Substitutions in an antibody Fv against a tail assembly chaperone

The target is a tail assembly chaperone: MANTNRRGANTTPEDDAASTTDEPDLDKATVELKWAGLTFTIPKRRGRWPVSALRDFARGRNYEAVVTLIGGEKPWQKLAEKCPTGDAFDEFLDYVRGVIEKECVL

The starting Fv, numbered sequentially along each chain: VH: EVQLQQSGPDLVKPGASVKISCKTSGYNFKKYAMHWVKQSHGKSLEWIGGIYPGSGRTSYNQKFKDKATMTVDKSSSTGYMELRSLTSEDSAVYYCTRVRSQINPLTQFAYWGQGTLVTVSS VL: DIQMTQTTSSLSASLGDRVTITCSASQGIGNNLNWYQQKPDGTVKLLIYYTSELQSGVPSRFSGSGSGTDYSLTISNLEPEDIATYYCQQNLRAPVTFGGGTKLEIK

Computed backbone of the complex, before any changes:
């Protein structure tokens, strides 16, 4: 993913002359995960992900990491109602990976 | 066992292009990002970019955006990196790598290919 | 971009020594610091991830520590197979960056 940086990649001379404007703060930008009628919000930049999620990803614990990333216990309870089996949750994980590939920045 | 097997060394002329392959086995190719790293003579390791095999989407180090093109062939579980307009500055060893995590594409580079030496004759 | 610095480019030590290799970041990177070993034949392996976690198959004589901007890799009992170049690397944000490497030689 890199679409968010393209607006800020190059400033034209006309942009420099117009005014001082804030670029969207990539550190505060978010991405929505929309799946099975549920919406979860995660940071767009990986460095803003919860540190426990980053550690769990590093250890290969994708389930735990993603639960933390979507906001922990409360969002997980809603998700569990829609994912009653391990296969259903694996489909959610595949969805999450796809969105991260498309929308998140490194 | 996870394996990344790169194509052999290339001796190429200035101005030409080279395409390096990275054939993988032992894991689900489309579920892990693949990255490429350049090692210039001496000690420099530089990240070139990463590719998401599922979508084919790429993220490049700005330094290499106009030099490298990464692609994948999902049917053969093989990643490719093409270097164009070669100069002596492109003489290096190039590595493909796979990240640890299926979900976080910029985790650690847990598995590495053996490296491919590219020598640009000048 | 986050710059990673290994000020010692070459280090000589005797078998059995305790060896410490250091690495610094130009800004705070938390625990997003990793260590790689490159053998003389060019083979690269992940040693330590997330500052202090050992990769599977890595001998327990390797350890990592640090926080903020200052990190180290320690080999507690140097063995002949530890002849290699060691690189630190941050993965907090792109572009991913590496230190310049520390070549470890046996006296």
């Amino acid at each position: 993913m890199a679409n968010t940086n393209r607006r800020g990649a190059n400033t034209t001379p006309e942009d420099d002359a117009a005014s001082t404007t804030d670029e969207p703060d990539l550190d505060k930008a978010t991405v929505e995960l929309k799946w099975a009628g549920l919406t979860f919000t995660i940071p767009k930049r990986r460095g803003r992900w919860p540190v426990s999620a980053l550690r769990d990803f590093a250890r290969g614990r994708n389930y735990e990491a993603v639960v933390t990333l979507i906001g922990g216990e409360k969002p997980w309870q809603k998700l569990a109602e829609k994912c009653p089996t391990g296969d259903a949750f694996d489909e959610f994980l595949d969805y999450v990976r796809g969105v991260i590939e498309k929308e998140c920045v490194l | 066992e996870v394996q990344l097997q790169q194509s052999g060394p290339d001796l190429v002329k200035p101005g030409a292009s080279v395409k390096i392959s990275c054939k993988t086995s032992g894991y689900n190719f489309k579920k892990y990002a693949m990255h490429w790293v350049k090692q210039s003579h001496g000690k420099s390791l530089e990240w070139i970019g990463g590719i998401y095999p599922g979508s084919g989407r790429t993220s490049y180090n700005q330094k290499f955006k106009d030099k490298a093109t990464m692609t994948v062939d999902k049917s053969s579980s093989t990643g490719y990196m093409e270097l164009r307009s070669l100069t002596s500055e492109d003489s290096a060893v190039y590595y493909c790598t796979r990240v640890r995590s299926q979900i976080n594409p910029l985790t650690q580079f847990a598995y590495w290919g053996q490296g491919t030496l590219v020598t640009v004759s000048s | 971009d986050i710059q990673m610095t290994q000020t010692t480019s070459s280090l000589s030590a005797s078998l059995g020594d305790r060896v410490t290799i250091t690495c610094s970041a130009s800004q705070g990177i938390g625990n997003n610091l990793n260590w790689y070993q490159q053998k003389p034949d060019g083979t690269v392996k992940l040693l330590i991830y997330y500052t202090s976690e050992l990769q599977s198959g890595v001998p327990s004589r390797f350890s990592g520590s640090g926080s903020g901007t200052d990190y180290s890799l320690t080999i507690s009992n140097l063995e002949p197979e530890d002849i290699a170049t060691y690189y630190c690397q941050q993965n907090l944000r792109a572009p991913v960056t590496f230190g310049g490497g520390t070549k470890l030689e046996i006296k």

All structures and binding effects here are computed by a model, not measured.

Step 1. Q: Should heavy Lys30Asp and Asn104Leu go into the affinity-maturation round? A: No; together they are predicted to undermine binding. In the baseline, the best design so far, heavy Lys30 only grazes target Arg97 and Glu101, while heavy Asn104 in CDR-H3 rests against target Arg46, Trp49 and Phe57. The variant cannot be placed reliably, and neither substitution can be blamed alone.

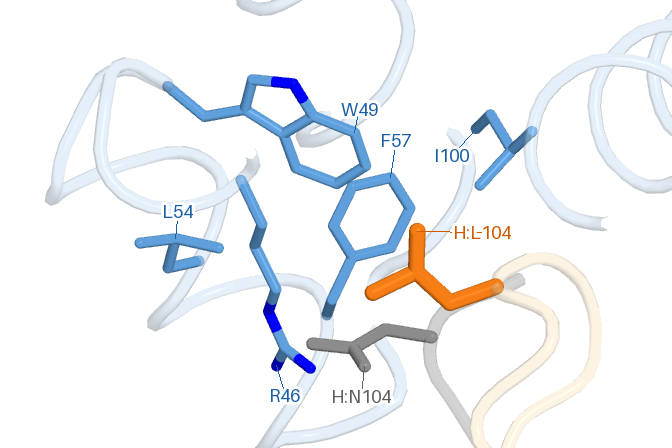
Heavy Asn104Leu, with the old side chain gray, the new one orange, and target residues including Arg46, Trp49 and Phe57 blue. Here and below, any dashes link polar atoms that lie close in one sampled model; the description keeps to bonds found in a majority of the models.

Step 2. Q: How does heavy Ser55Asp compare with the baseline in affinity? A: Its predicted affinity falls short. This CDR-H2 serine lightly touches target Glu101. The variant's pose is uncertain, but repulsion between two neighboring carboxylates is a plausible cause.

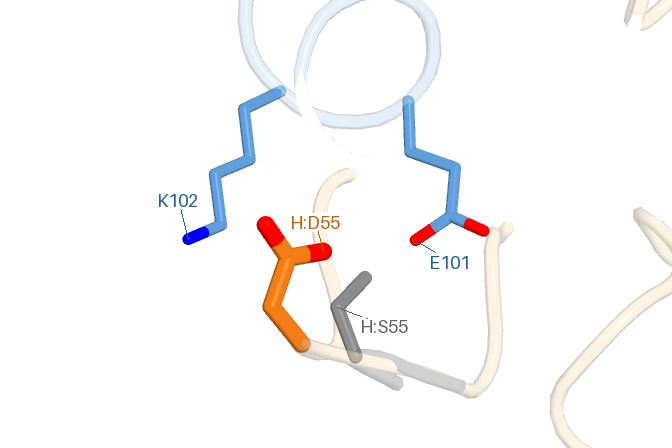
Heavy Ser55Asp beside target Glu101 and Lys102.

Step 3. Q: Is the Fv a worse binder after light Ala94Ser? A: Yes, it is expected to bind worse. The CDR-L3 alanine lies against target Leu106. No dependable pose emerges with serine, whose hydroxyl may be costly to bury beside a hydrophobic side chain.

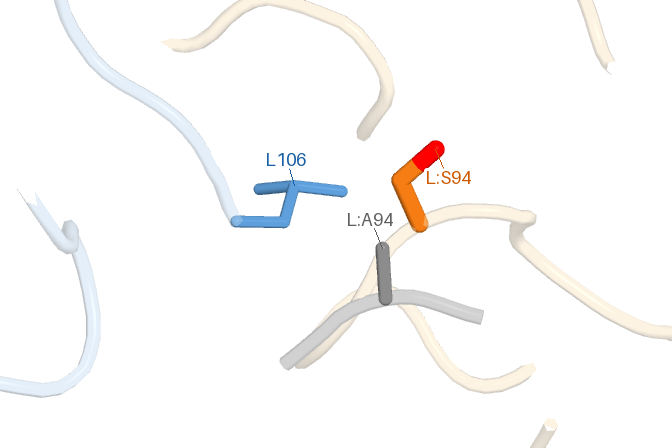
Light Ala94Ser beside target Leu106.

Step 4. Q: Should light Asn32Gly go forward? A: It is optional; predicted binding seems unaffected, and the baseline stays. The CDR-L1 asparagine just brushes target Arg46 and Leu54, and glycine makes no lasting contact. The amide apparently contributes little.

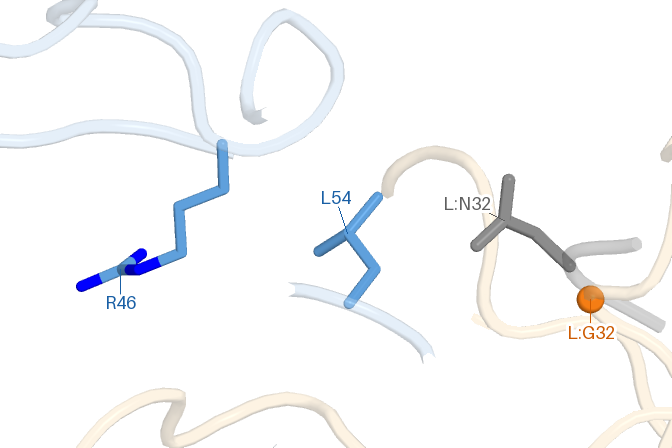
Light Asn32Gly near target Arg46 and Leu54.

Step 5. Q: How does light Tyr49Ser measure up against the baseline? A: It outperforms it in predicted affinity and becomes the new baseline. The framework tyrosine sits against target Ala58. Serine hardly reaches that residue, but heavy Gln108 now settles against it. Removing the bulky ring may let CDR-H3 fit this helix more closely.

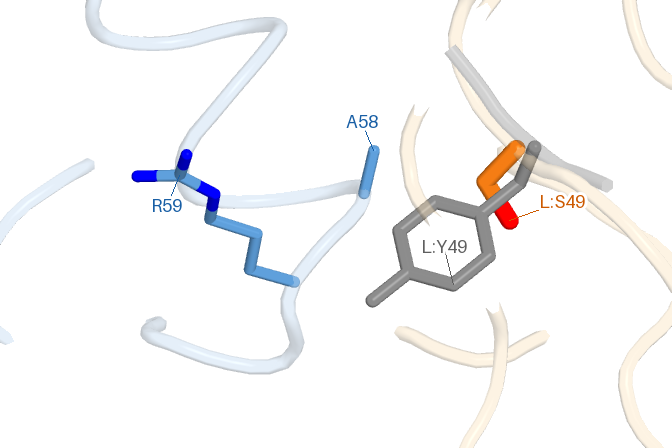
Light Tyr49Ser near target Ala58 and Arg59.

Step 6. Q: Is binding weaker after heavy Ser55Gly and Ser101Pro? A: Yes, it is predicted to be far weaker. In the current baseline, heavy Ser55 hydrogen-bonds to target Glu101, and heavy Ser101 in CDR-H3 to target Asn62. Both hydroxyls disappear, and proline also constrains the backbone. With no trustworthy pose for the pair, either substitution could be responsible.

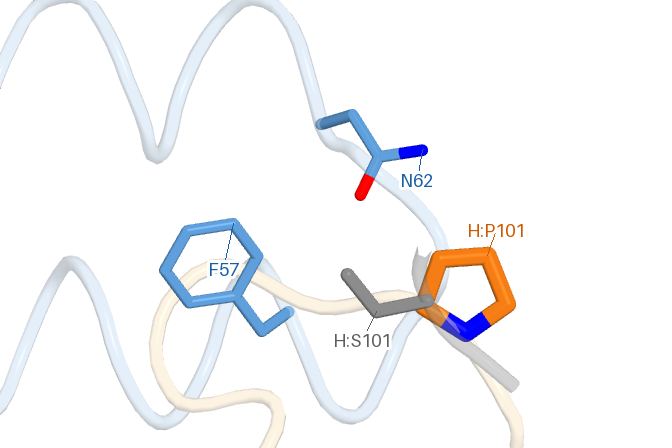
Heavy Ser101Pro laid onto the baseline pose, near target Phe57 and Asn62.

Step 7. Q: Does light Ala94Asn belong in the maturation round? A: No; it severely undermines modelled binding. The alanine now both touches target Leu106 and shares a backbone-to-backbone hydrogen bond with it, while the variant has no convincing pose. Serine and the larger asparagine both lose ground, suggesting a snug site that prefers a small nonpolar group.

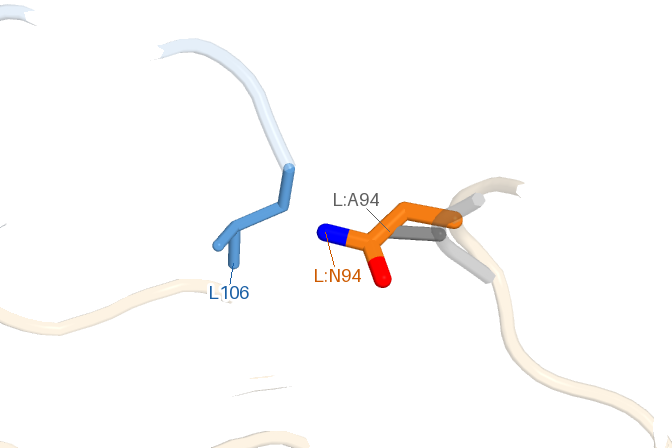
Light Ala94Asn laid onto the baseline pose, beside target Leu106.

Step 8. Q: Where does heavy Ile103Thr stand relative to the baseline? A: It falls far short in computed affinity. This CDR-H3 isoleucine nestles among target Phe57, Asn62, Val66, Leu93 and Arg97. Threonine keeps the branching but is smaller and polar, so it probably fills this largely hydrophobic pocket poorly. Its own contacts cannot be assigned with confidence.

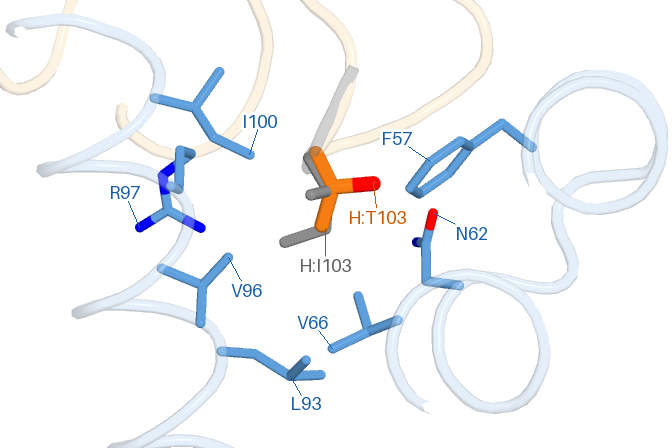
Heavy Ile103Thr laid onto the baseline pose, among target residues including Phe57, Asn62, Val66, Leu93 and Arg97.

Step 9. Q: Do heavy Arg57Lys and Ser101Tyr make a worse binder? A: Yes, a far worse one by prediction. Heavy Arg57 in CDR-H2 hydrogen-bonds to the backbone of target Glu101 and leans on target Lys102, while heavy Ser101 bonds to target Asn62. Lysine keeps the charge with a shorter reach, and tyrosine may crowd the serine's site. The pose is unresolved, and the two effects cannot be separated.

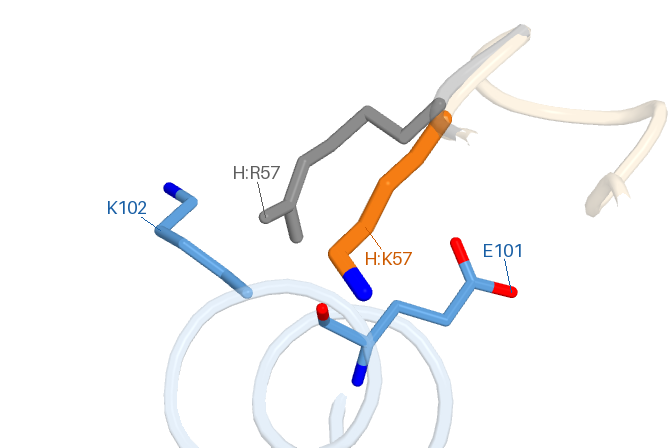
Heavy Arg57Lys laid onto the baseline pose, near target Glu101 and Lys102.

Step 10. Q: Should light Arg93Ser be taken into maturation? A: It is optional; computed binding hardly moves, so the baseline keeps arginine. This CDR-L3 residue sits near another positive charge, target Arg45. Serine removes that pairing and skims target Arg46, while heavy Arg100 loses its packing against target Arg59. The changes may cancel, or the repulsion may simply be mild.

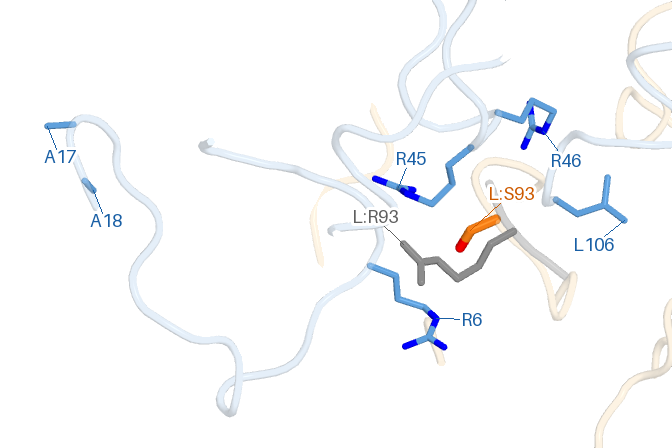
Light Arg93Ser with target residues including Arg45, Arg46 and Leu106.

Step 11. Q: How does the variant with heavy Arg57Glu and Gln108Pro compare with the baseline? A: Its predicted affinity is far lower. Glutamate cannot donate the arginine's hydrogen bond to the backbone of target Glu101, and it brings negative charge toward that acidic residue. Proline replaces the glutamine resting on target Ala58 and may distort CDR-H3. Both explanations are tentative, since no reliable pose is found.

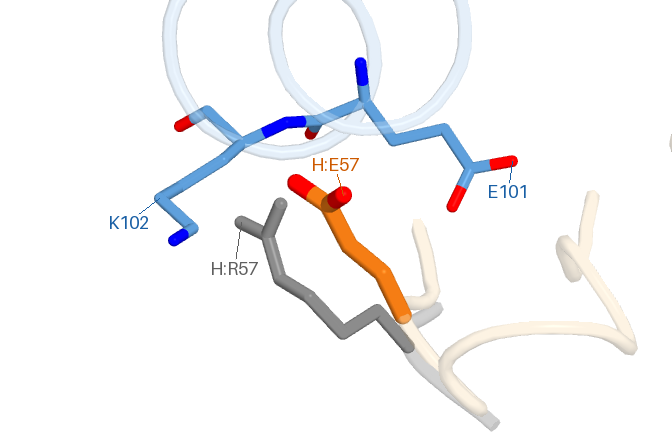
Heavy Arg57Glu laid onto the baseline pose, near target Glu101 and Lys102.

Step 12. Q: Is the Fv a worse binder after light Asn32Phe? A: No, it is predicted to bind far better, and this becomes the baseline. Where asparagine only grazes target Leu54, the ring lies across target Val51, Leu54, Arg55 and Ala58. Burying this helical face probably drives the gain, something glycine could not offer.

Elsewhere, hydrogen bonds form between the heavy Leu106 backbone and target Arg46, and between heavy Gln108 and the target Ala58 backbone, while light Tyr50 meets target Arg59. Light Arg93 is no longer close to target Arg45, heavy Pro105 leaves target Ile100, and light Ala94 loses its backbone bond to target Leu106.

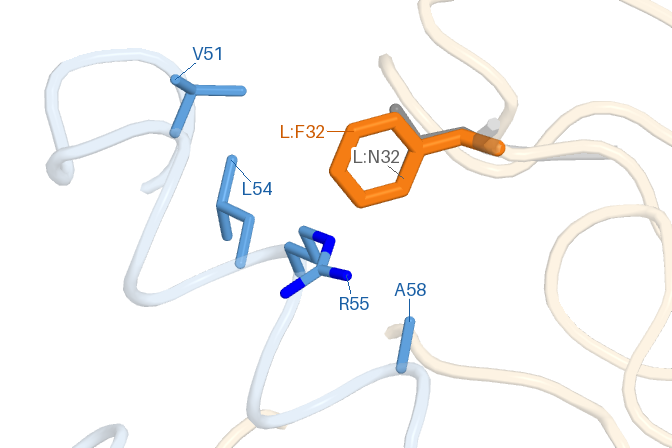
Light Asn32Phe with target Val51, Leu54, Arg55 and Ala58, the old binder laid onto the new pose.

Step 13. Q: Should heavy Arg100Tyr and Asn104Asp go into the maturation round? A: Yes; the pair boosts predicted binding, and both join the baseline. At heavy 100 in CDR-H3, arginine's hydrogen bonds to the backbone of target Ala58 and Arg59 give way to tyrosine lying against target Ala58 and Gly60. Heavy Asp104 stays against target Trp49 and Phe57 and turns a hydrogen bond with target Arg46 into a salt bridge.

Meanwhile, heavy Leu106 loses its backbone bond to target Arg46, and heavy Gln108 and light Phe32 stop packing against target Ala58. Charge pairing and the new ring contact could each outweigh these losses, but neither substitution is tested alone.

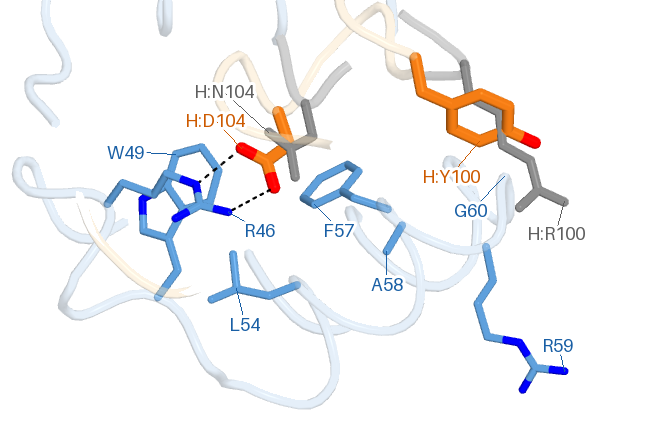
Heavy Arg100Tyr and Asn104Asp with target residues including Arg46, Trp49, Phe57, Ala58 and Gly60.

Step 14. Q: How does heavy Arg57Met compare in affinity? A: It closely matches the baseline in the prediction and is not adopted. Arginine bonds to the backbone of target Glu101 and Cys104 and touches target Lys102, whereas methionine only brushes target Gly8 and Glu101. The pose shifts, and heavy Ile103 loses target Val66. The contacts do not explain why this costs so little, but the result cautions against blaming steps 9 and 11 on losing arginine alone.

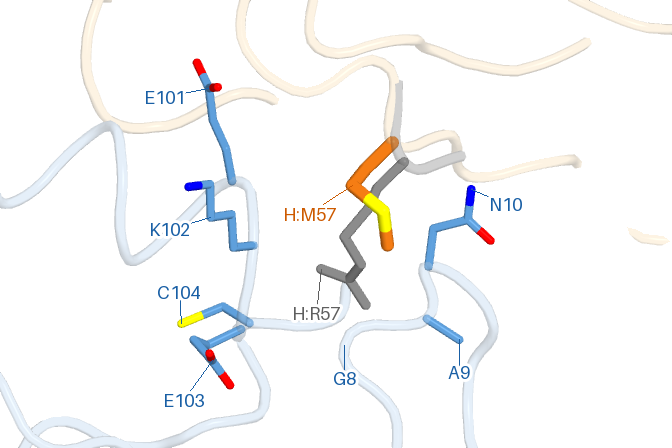
Heavy Arg57Met with target residues including Gly8, Glu101, Lys102 and Cys104.

Step 15. Q: Does heavy Thr107Phe leave the Fv a worse binder? A: Yes, modelled binding is far worse, and the baseline stands. The CDR-H3 threonine rests on target Phe57, whereas phenylalanine meets target Leu106 in a shifted pose. Heavy Tyr100 and Ile103 gain contacts, but heavy Lys31 loses its packing against target Arg97, heavy Trp47 leaves target Leu106, and heavy Arg57 loses its bond to target Cys104. The ring is probably too large for the threonine's place.

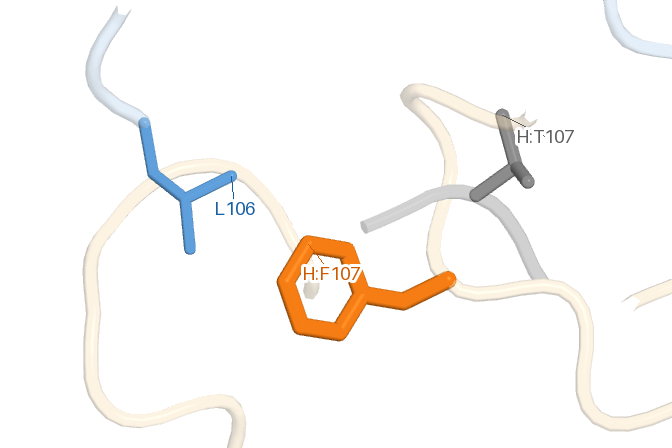
Heavy Thr107Phe beside target Leu106, the old binder laid onto the new pose.

The best design carries light Tyr49Ser and Asn32Phe with heavy Arg100Tyr and Asn104Asp. It has a confidently modelled interface and is predicted to bind far better than the starting Fv: VH: EVQLQQSGPDLVKPGASVKISCKTSGYNFKKYAMHWVKQSHGKSLEWIGGIYPGSGRTSYNQKFKDKATMTVDKSSSTGYMELRSLTSEDSAVYYCTRVYSQIDPLTQFAYWGQGTLVTVSS VL: DIQMTQTTSSLSASLGDRVTITCSASQGIGNFLNWYQQKPDGTVKLLISYTSELQSGVPSRFSGSGSGTDYSLTISNLEPEDIATYYCQQNLRAPVTFGGGTKLEIK

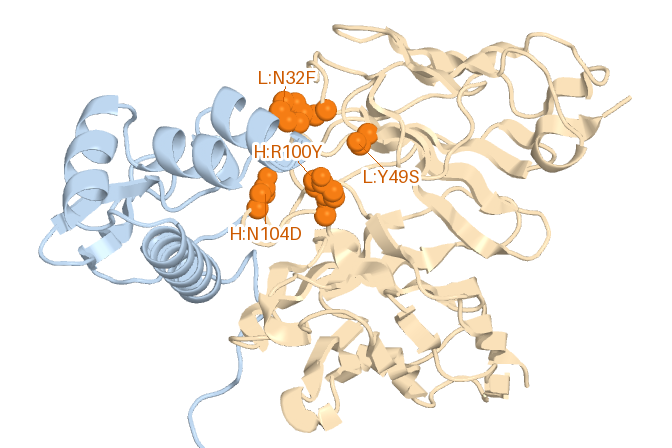
The final complex, with the target pale blue, the binder pale orange and the substituted side chains as orange spheres.

What does this target want from a binder? The predictions favor hydrophobic cover for its helices: isoleucine at heavy 103 against target Phe57, Val66 and Leu93, and an aromatic ring at light 32 over target Val51, Leu54 and Arg55. Near target Ala58, they prefer a small serine to tyrosine at light 49. They also favor, as a pair, tyrosine at heavy 100 and an aspartate at heavy 104 that engages target Arg46.

Around this core, the best model keeps the hydrogen bond from heavy Ser101 to target Asn62, and salt bridges from heavy Lys31 to target Asp94 and from light Glu53 to target Arg59, though none is tested in isolation. The predictions argue against polar replacements at heavy 103 or light 94, an acid at heavy 55 beside target Glu101, and a bulky ring at heavy 107. New prolines in CDR-H3 also look risky, although they appear only alongside other substitutions.